# Designing a minibinder for a Streptomyces DsbA family protein

The target is a DsbA family protein from an unclassified Streptomyces, possibly a single domain of it: MTDSVILDVWCELQCPDCHSALDDVRALRARYGDRLDIRLRHFPLEKHKHAFAAAQAAEEAIEQGQGWHYVEAVLARTADLAKGGEPVLIDVARELGLDAEEFDTALIDGRHMLIVDADQAEGKAIGVTGTPTYVIDGERLDGGKSQQGLRERIEEIADRLLAAGPA

The starting design is a 65-residue minibinder: MLTERQEWAVEHLIKNTEKRSKKKGVSADEALDKVVKFNKKRGGRLDPEIVWNIIQKAREVLKNR

Structure prediction before any mutation:
Amino acid sequence: MTDSVILDVWCELQCPDCHSALDDVRALRARYGDRLDIRLRHFPLEKHKHAFAAAQAAEEAIEQGQGWHYVEAVLARTADLAKGGEPVLIDVARELGLDAEEFDTALIDGRHMLIVDADQAEGKAIGVTGTPTYVIDGERLDGGKSQQGLRERIEEIADRLLAAGPA
Amino acid sequence: MLTERQEWAVEHLIKNTEKRSKKKGVSADEALDKVVKFNKKRGGRLDPEIVWNIIQKAREVLKNR
Repeated sequence: MTDSVILDVWCELQCPDCHSALDDVRALRARYGDRLDIRLRHFPLEKHKHAFAAAQAAEEAIEQGQGWHYVEAVLARTADLAKGGEPVLIDVARELGLDAEEFDTALIDGRHMLIVDADQAEGKAIGVTGTPTYVIDGERLDGGKSQQGLRERIEEIADRLLAAGPA
Repeated sequence: MLTERQEWAVEHLIKNTEKRSKKKGVSADEALDKVVKFNKKRGGRLDPEIVWNIIQKAREVLKNR
């Protein structure tokens, strides 16, 4: 049995509501540390021209151990990303000290595209219609229009699971 | 038979593979081999049978072009 609780967060890196949700993600990370495994799940919207590439870049950042830090940096620069495209994704990686050449290679060779496609397909199958959407212990929590109360609900579920499941 | 979502993934993979093939000056098969290599190493998050079916379908389509 694992000691960590899984929180899946379906996000889209050009989504303003995902940017607004970062405060809650930071608070959850601070409260639970490694006991809450906050996993990025991709839900790129076709209307956002660079969302699919940004999702692939985030997966490369995960491979390099800095996934959520990268996501936060990209979400802080949505206007730049909209104007500049993939070079902005590489610049963010470089600014964070990640292997920017590997980022450029990853976006070119498509190594992460299948996991992004799989996340989007799973999201659609479980009823994700917008971002951010949270799933914990099978409960879907829709945060697209309102974040109010969602962190507290996540904490209630996480606390219950952590109390009930000794290693 | 592939689901509608898997057909979308096949089409997306084909377009990206052709783009990489042109940019790197390699065959479509060689470009696709890199995607295969990285996805073979990926644990847990991808169903290997689904990945195999998507990649094989993309390879068939690319060979017929």

The target site centers on residues 102 to 120, where the G110–H112 loop joins two helical stretches. It mixes acidic side chains (D109, D117, D119) with hydrophobic ones (M113, L114, I115), and E59 lies nearby.

No binder here has been made or tested; all structures and binding effects are predictions. Each design is compared with the baseline, the best design so far. The starting design has no reliably modelled binding position.

## I55V

Does I55V reduce the binder's predicted affinity? No, it seems to increase greatly. The binder now settles on the target, with V55, in helix 3, just grazing the target's L114. So faint a contact does not explain the gain, though the smaller side chain may alter how the helices fit together. This becomes the baseline.

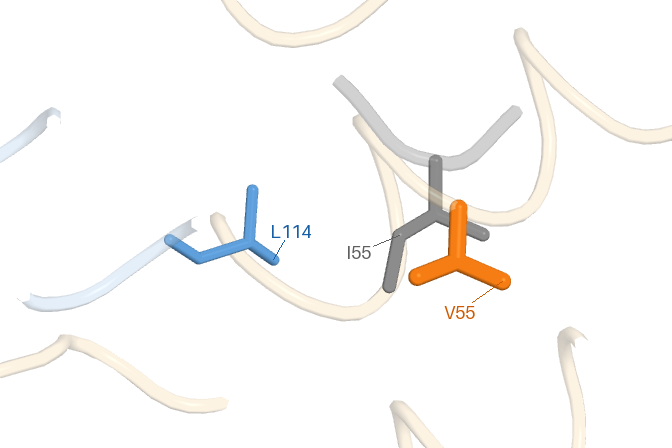
I55V near the target's L114, with the old side chain gray, the new one orange and target residues blue. Throughout, dashed lines are the polar contacts of just the one model drawn; some don't hold up in repeat predictions, and the text doesn't count them.

## H12N and R45N

Is this pair expected to enhance or reduce affinity? To reduce it sharply. In the baseline, helix 1's H12 rests against the target's F52 and M113 and hydrogen-bonds to D117, while helix 2's R45 forms a salt bridge with E59 and leans on I115. The variant cannot be placed reliably. Asparagine is short and neutral, so either loss could matter.

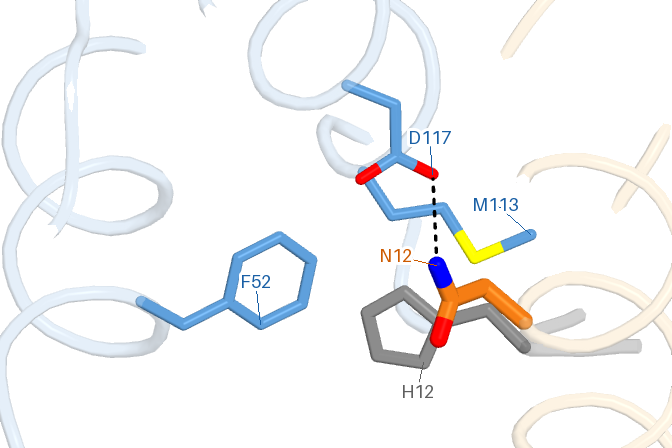
H12N with the target's F52, M113 and D117.

## A9L, L46R and R65Q

Gain, loss or no change from these mutations? A predicted gain. In helix 1, A9 met only the target's D117, whereas L9 also reaches M113 and L114. In helix 2, L46 lay against the target's L114 and I115; R46 keeps L114, adds A118, and binds D117 through a salt bridge and a backbone hydrogen bond. Position 65, in the tail, makes no lasting contact either way.

The binder shifts, and its R5 also pairs with the target's D117. More hydrophobic coverage and better charge pairing plausibly both help. All three mutations enter the baseline.

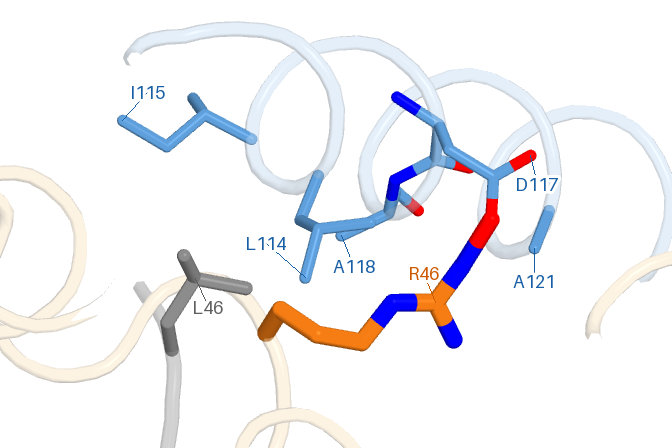
L46R with the target's L114, I115, D117 and A118.

## A28L, N39K and I54M

Is this variant predicted to improve on the baseline? No, it is a large step backward, with no dependable binding position. In helix 2, A28 had no lasting target contact and N39 only brushed the target's I115; helix 3's I54 sat against L114. This design alone cannot tell us which mutation is responsible.

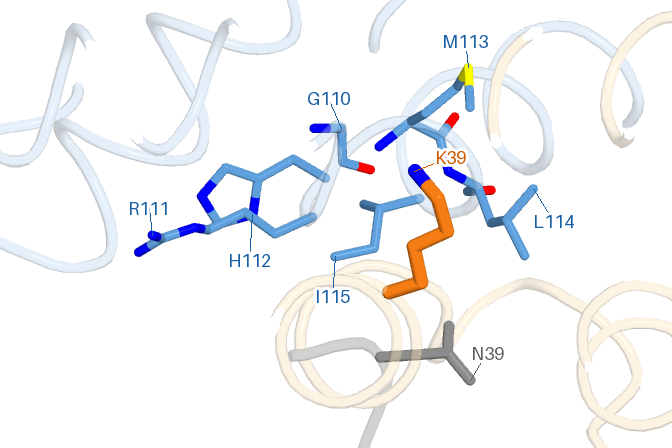
N39K laid onto the earlier design's pose, beside target residues G110 to I115.

## L9A, R42Q and R46Q

Do these mutations reduce predicted affinity? Yes, steeply, and the binding position becomes uncertain. Alanine gives up L9's reach across the target's M113 and L114. The glutamines remove helix 2's salt bridges from R42 to the target's E59 and from R46 to D117. Glutamine can hydrogen-bond but has no charge, which probably suits this acidic surface less well.

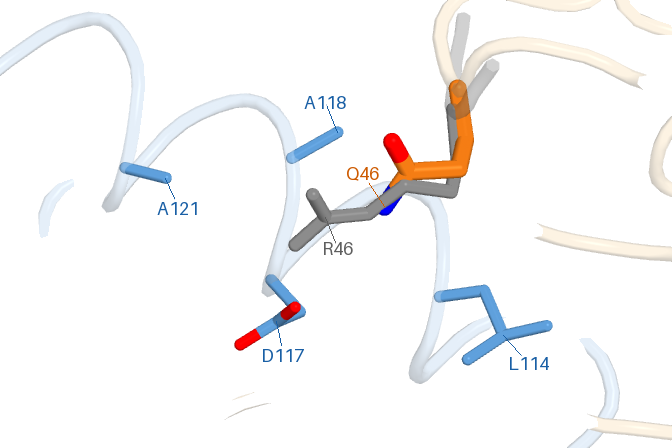
R46Q with the target's L114, D117, A118 and A121.

## R5K, N39E and R45N

Should we expect these to enhance or reduce affinity? To reduce it greatly; no convincing complex emerges. In helix 1, R5 paired with the target's D117 and hydrogen-bonded to Q120, while R45 in this baseline paired with D119. Lysine keeps the first charge, but asparagine drops the second, and E39 adds an acid facing an already acidic target. Any of these could contribute.

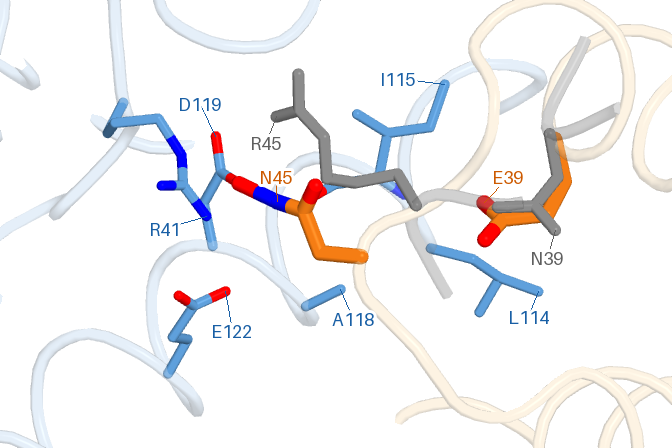
R45N and N39E with the target's R41, L114, I115 and D119.

## N39K

Gain, loss or no change from N39K by itself? A large predicted loss, leaving the binder without a trustworthy placement. N39's slight contact with the target's I115 does not explain this. Still, lysine here is enough to do the damage, so it could account for the earlier result with A28L and I54M.

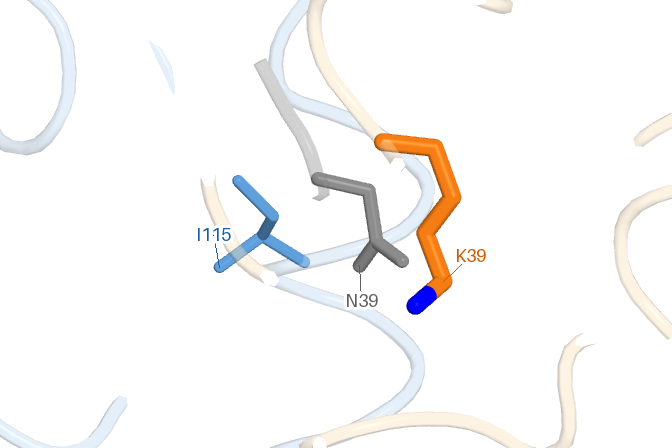
N39K beside the target's I115.

## L32F and R45K

Would this pair be predicted to improve on the baseline? Yes, it is an improvement, although neither new helix 2 side chain keeps steady contact with the target. Position 32 had none before either. R45 had touched the target's I115 and paired with D119, but sat near the target's R41, a like charge.

Elsewhere, the binder's K24 gains a salt bridge to the target's E102, K23 meets T105, and V35 meets D109. The benefit may therefore be indirect. Both mutations are kept. In this new baseline, the binder's R46 pairs with the target's D119, and N39 hydrogen-bonds to the backbone of G110, R111 and L114.

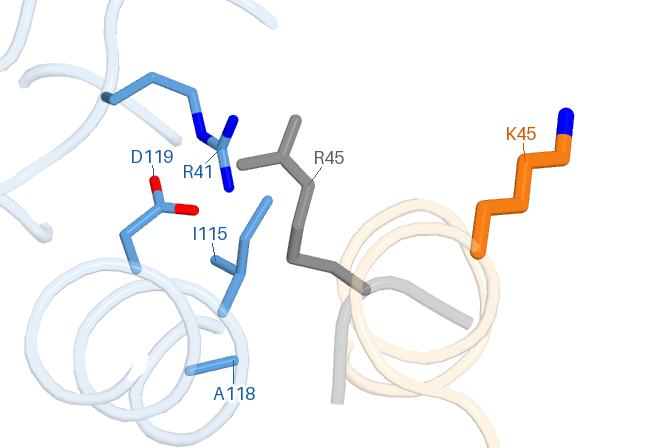
R45K with the target's R41, I115, A118 and D119.

## L13F, N39L and R46Q

Does this combination reduce predicted affinity? Yes, by a wide margin, and the binder shifts. In helix 1, F13 only skims the target's M113, where L13 had nestled. L39 contacts the target's M113 and L114, but its side chain cannot hydrogen-bond. Q46 trades the D119 salt bridge for a hydrogen bond to the target's D117. The new contacts apparently do not repay the lost ones.

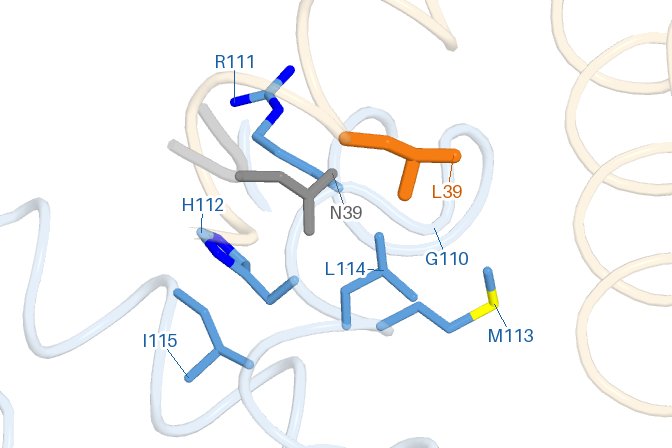
N39L beside target residues G110 to I115.

## N39K on the updated baseline

Is N39K now expected to enhance or reduce affinity? To reduce it severely. Lysine reaches the target backbone at D109 and G110, but loses asparagine's bonds to R111 and L114, and the binder moves. A compact amide, which both donates and accepts hydrogen bonds, seems to fit this loop better than a long, flexible amine.

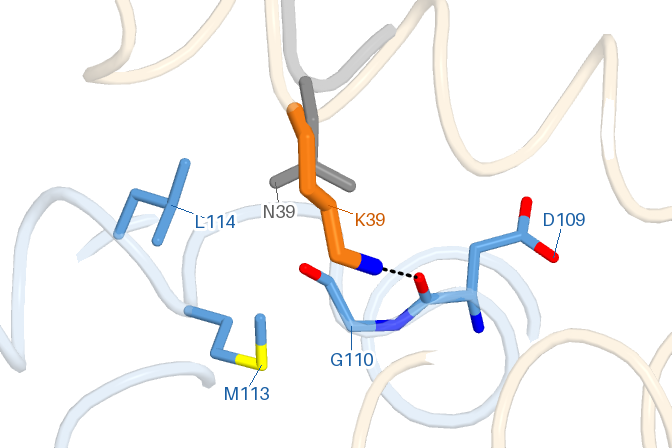
N39K with the target's D109, G110, M113 and L114, the old binder laid onto the new pose.

## F38L, G43A and R46N

Gain, loss or no change from these helix 2 mutations? A predicted loss. L38 still contacts the target's R111, as F38 did. G43 had brushed the target's I115, whereas A43 rests on L114. N46 hydrogen-bonds to the backbone of the target's L114 but gives up the D119 salt bridge. That loss, and the binder's L9 leaving L114, may outweigh the additions.

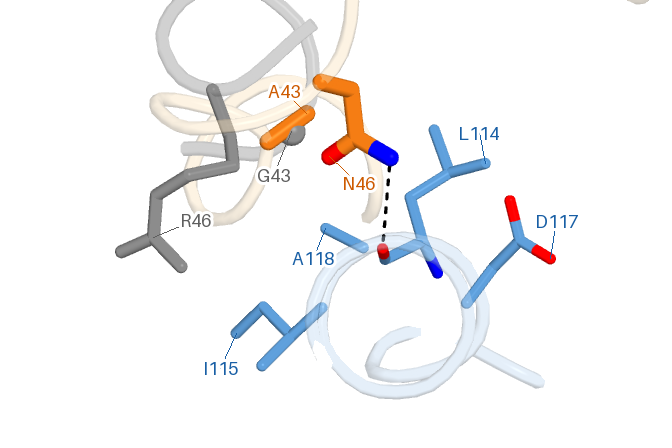
R46N and G43A with the target's L114, I115, D117 and A118, the old binder laid onto the new pose.

## F38L, R42A and I54Y

Is this design predicted to surpass the baseline? No, it falls far behind. L38 keeps the target's R111 and adds D109, and Y54 stays against L114. A42, however, loses arginine's salt bridge to the target's E59 and its contact with I62, and hardly reaches I115. That makes R42A the likeliest cause, though it is not isolated.

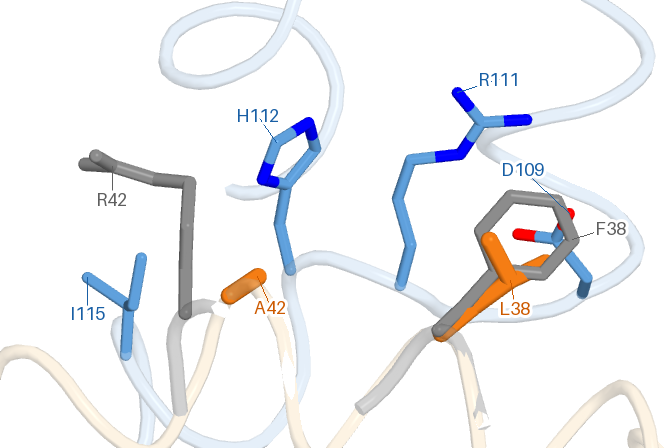
R42A and F38L with the target's D109, R111, H112 and I115, the old binder laid onto the new pose.

## L13F, R20N and R46K

Do these mutations lower predicted affinity? Yes, drastically, and the binder has no clear position. N20, in helix 1, cannot keep R20's salt bridge to the target's D109, and F13 puts a bulkier ring where leucine met M113. K46 retains a positive charge that could pair with the target's D119, but that does not rescue the combination.

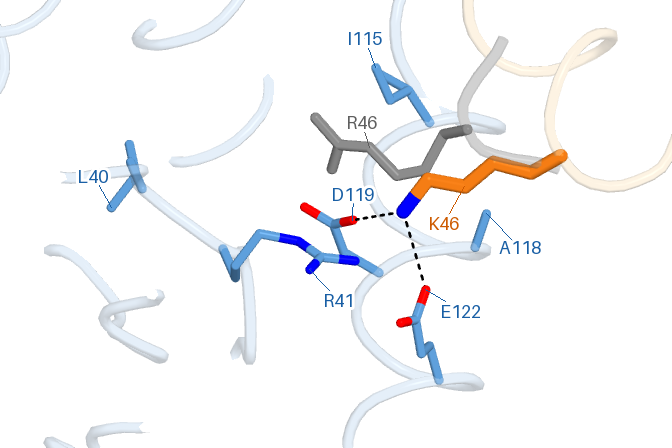
R46K with the target's R41, I115, A118 and D119.

## H12Q and N39K

Is this pair expected to enhance or reduce affinity? To reduce it strongly. Q12 lies closer against the target's M113 than H12 did, but the binder shifts and K39 has no lasting target contact. Since N39K alone is so costly, losing asparagine's backbone bonds probably dominates.

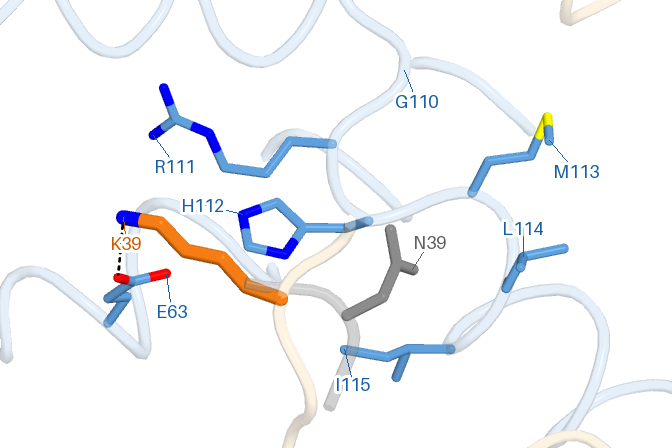
N39K with the target's E63 and residues G110 to I115.

## L9Q, L13E and R42A

Gain, loss or no change here? A large predicted loss, with no credible binding position. Polar side chains replace the leucines that covered the target's M113 and L114, and burying them would likely be costly. R42A also removes the salt bridge to the target's E59, so the effects cannot be separated.

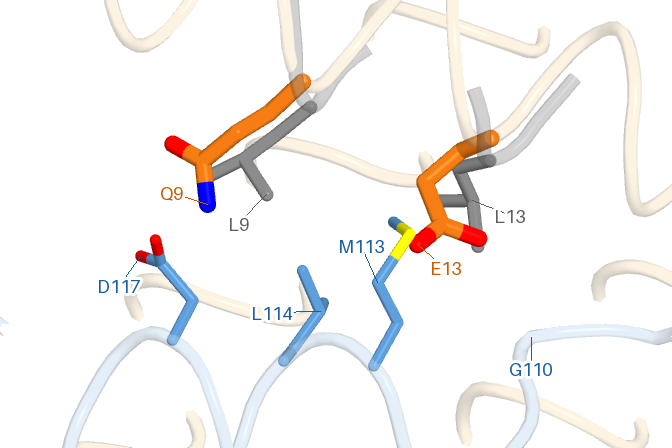
L9Q and L13E laid onto the earlier design's pose, with the target's G110, M113, L114 and D117.

## N16Q, R20L and R46N

Is this variant predicted to be an improvement? No, it is a major step backward and cannot be placed with confidence. In helix 1, N16 fitted against the target's D109 and G110, where glutamine may be too long. L20 and N46 also remove the positive charges that paired with the target's D109 and D119.

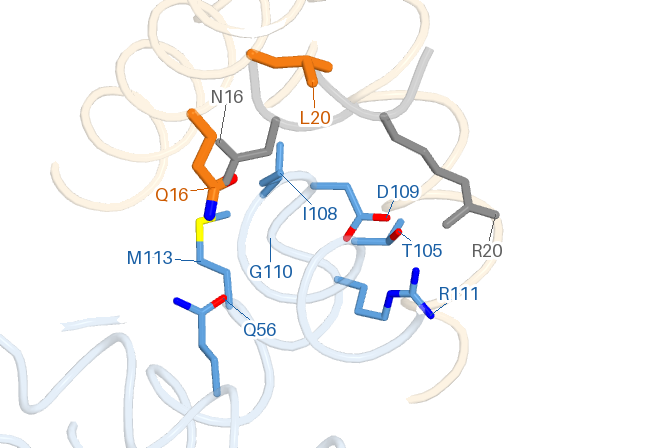
N16Q and R20L with the target's I108, D109, G110 and R111.

## What this target wants from a binder

The best design overall is: MLTERQEWLVEHLIKNTEKRSKKKGVSADEAFDKVVKFNKKRGGKRDPEIVWNIVQKAREVLKNQ

It carries A9L, L32F, R45K, L46R, I55V and R65Q. Its interface is modelled with confidence, and it is predicted to bind far better than the start.

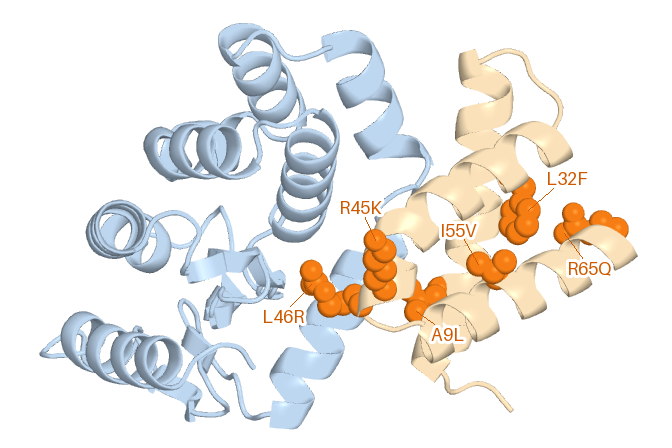
The final complex, target pale blue and binder pale orange, with side chains that differ from the start as orange spheres.

The predictions favor hydrophobic cover for the target's M113 and L114, supplied by the binder's L9, L13, V51 and I54. Around that patch, they favor positive side chains facing the target's acids: R5 with D117, R20 with D109, K23 with D104, K24 with E102, K41 with E63, R42 with E59 and R46 with D119. At binder position 39 they favor asparagine, whose small amide bonds to the target backbone around the G110–H112 loop.

The clearest thing to avoid is lysine at 39, which lowers predicted affinity even alone. Designs that put polar residues at 9 and 13, or replace the arginines at 20, 42 or 46, also fare worse, though that evidence comes only from combined mutations.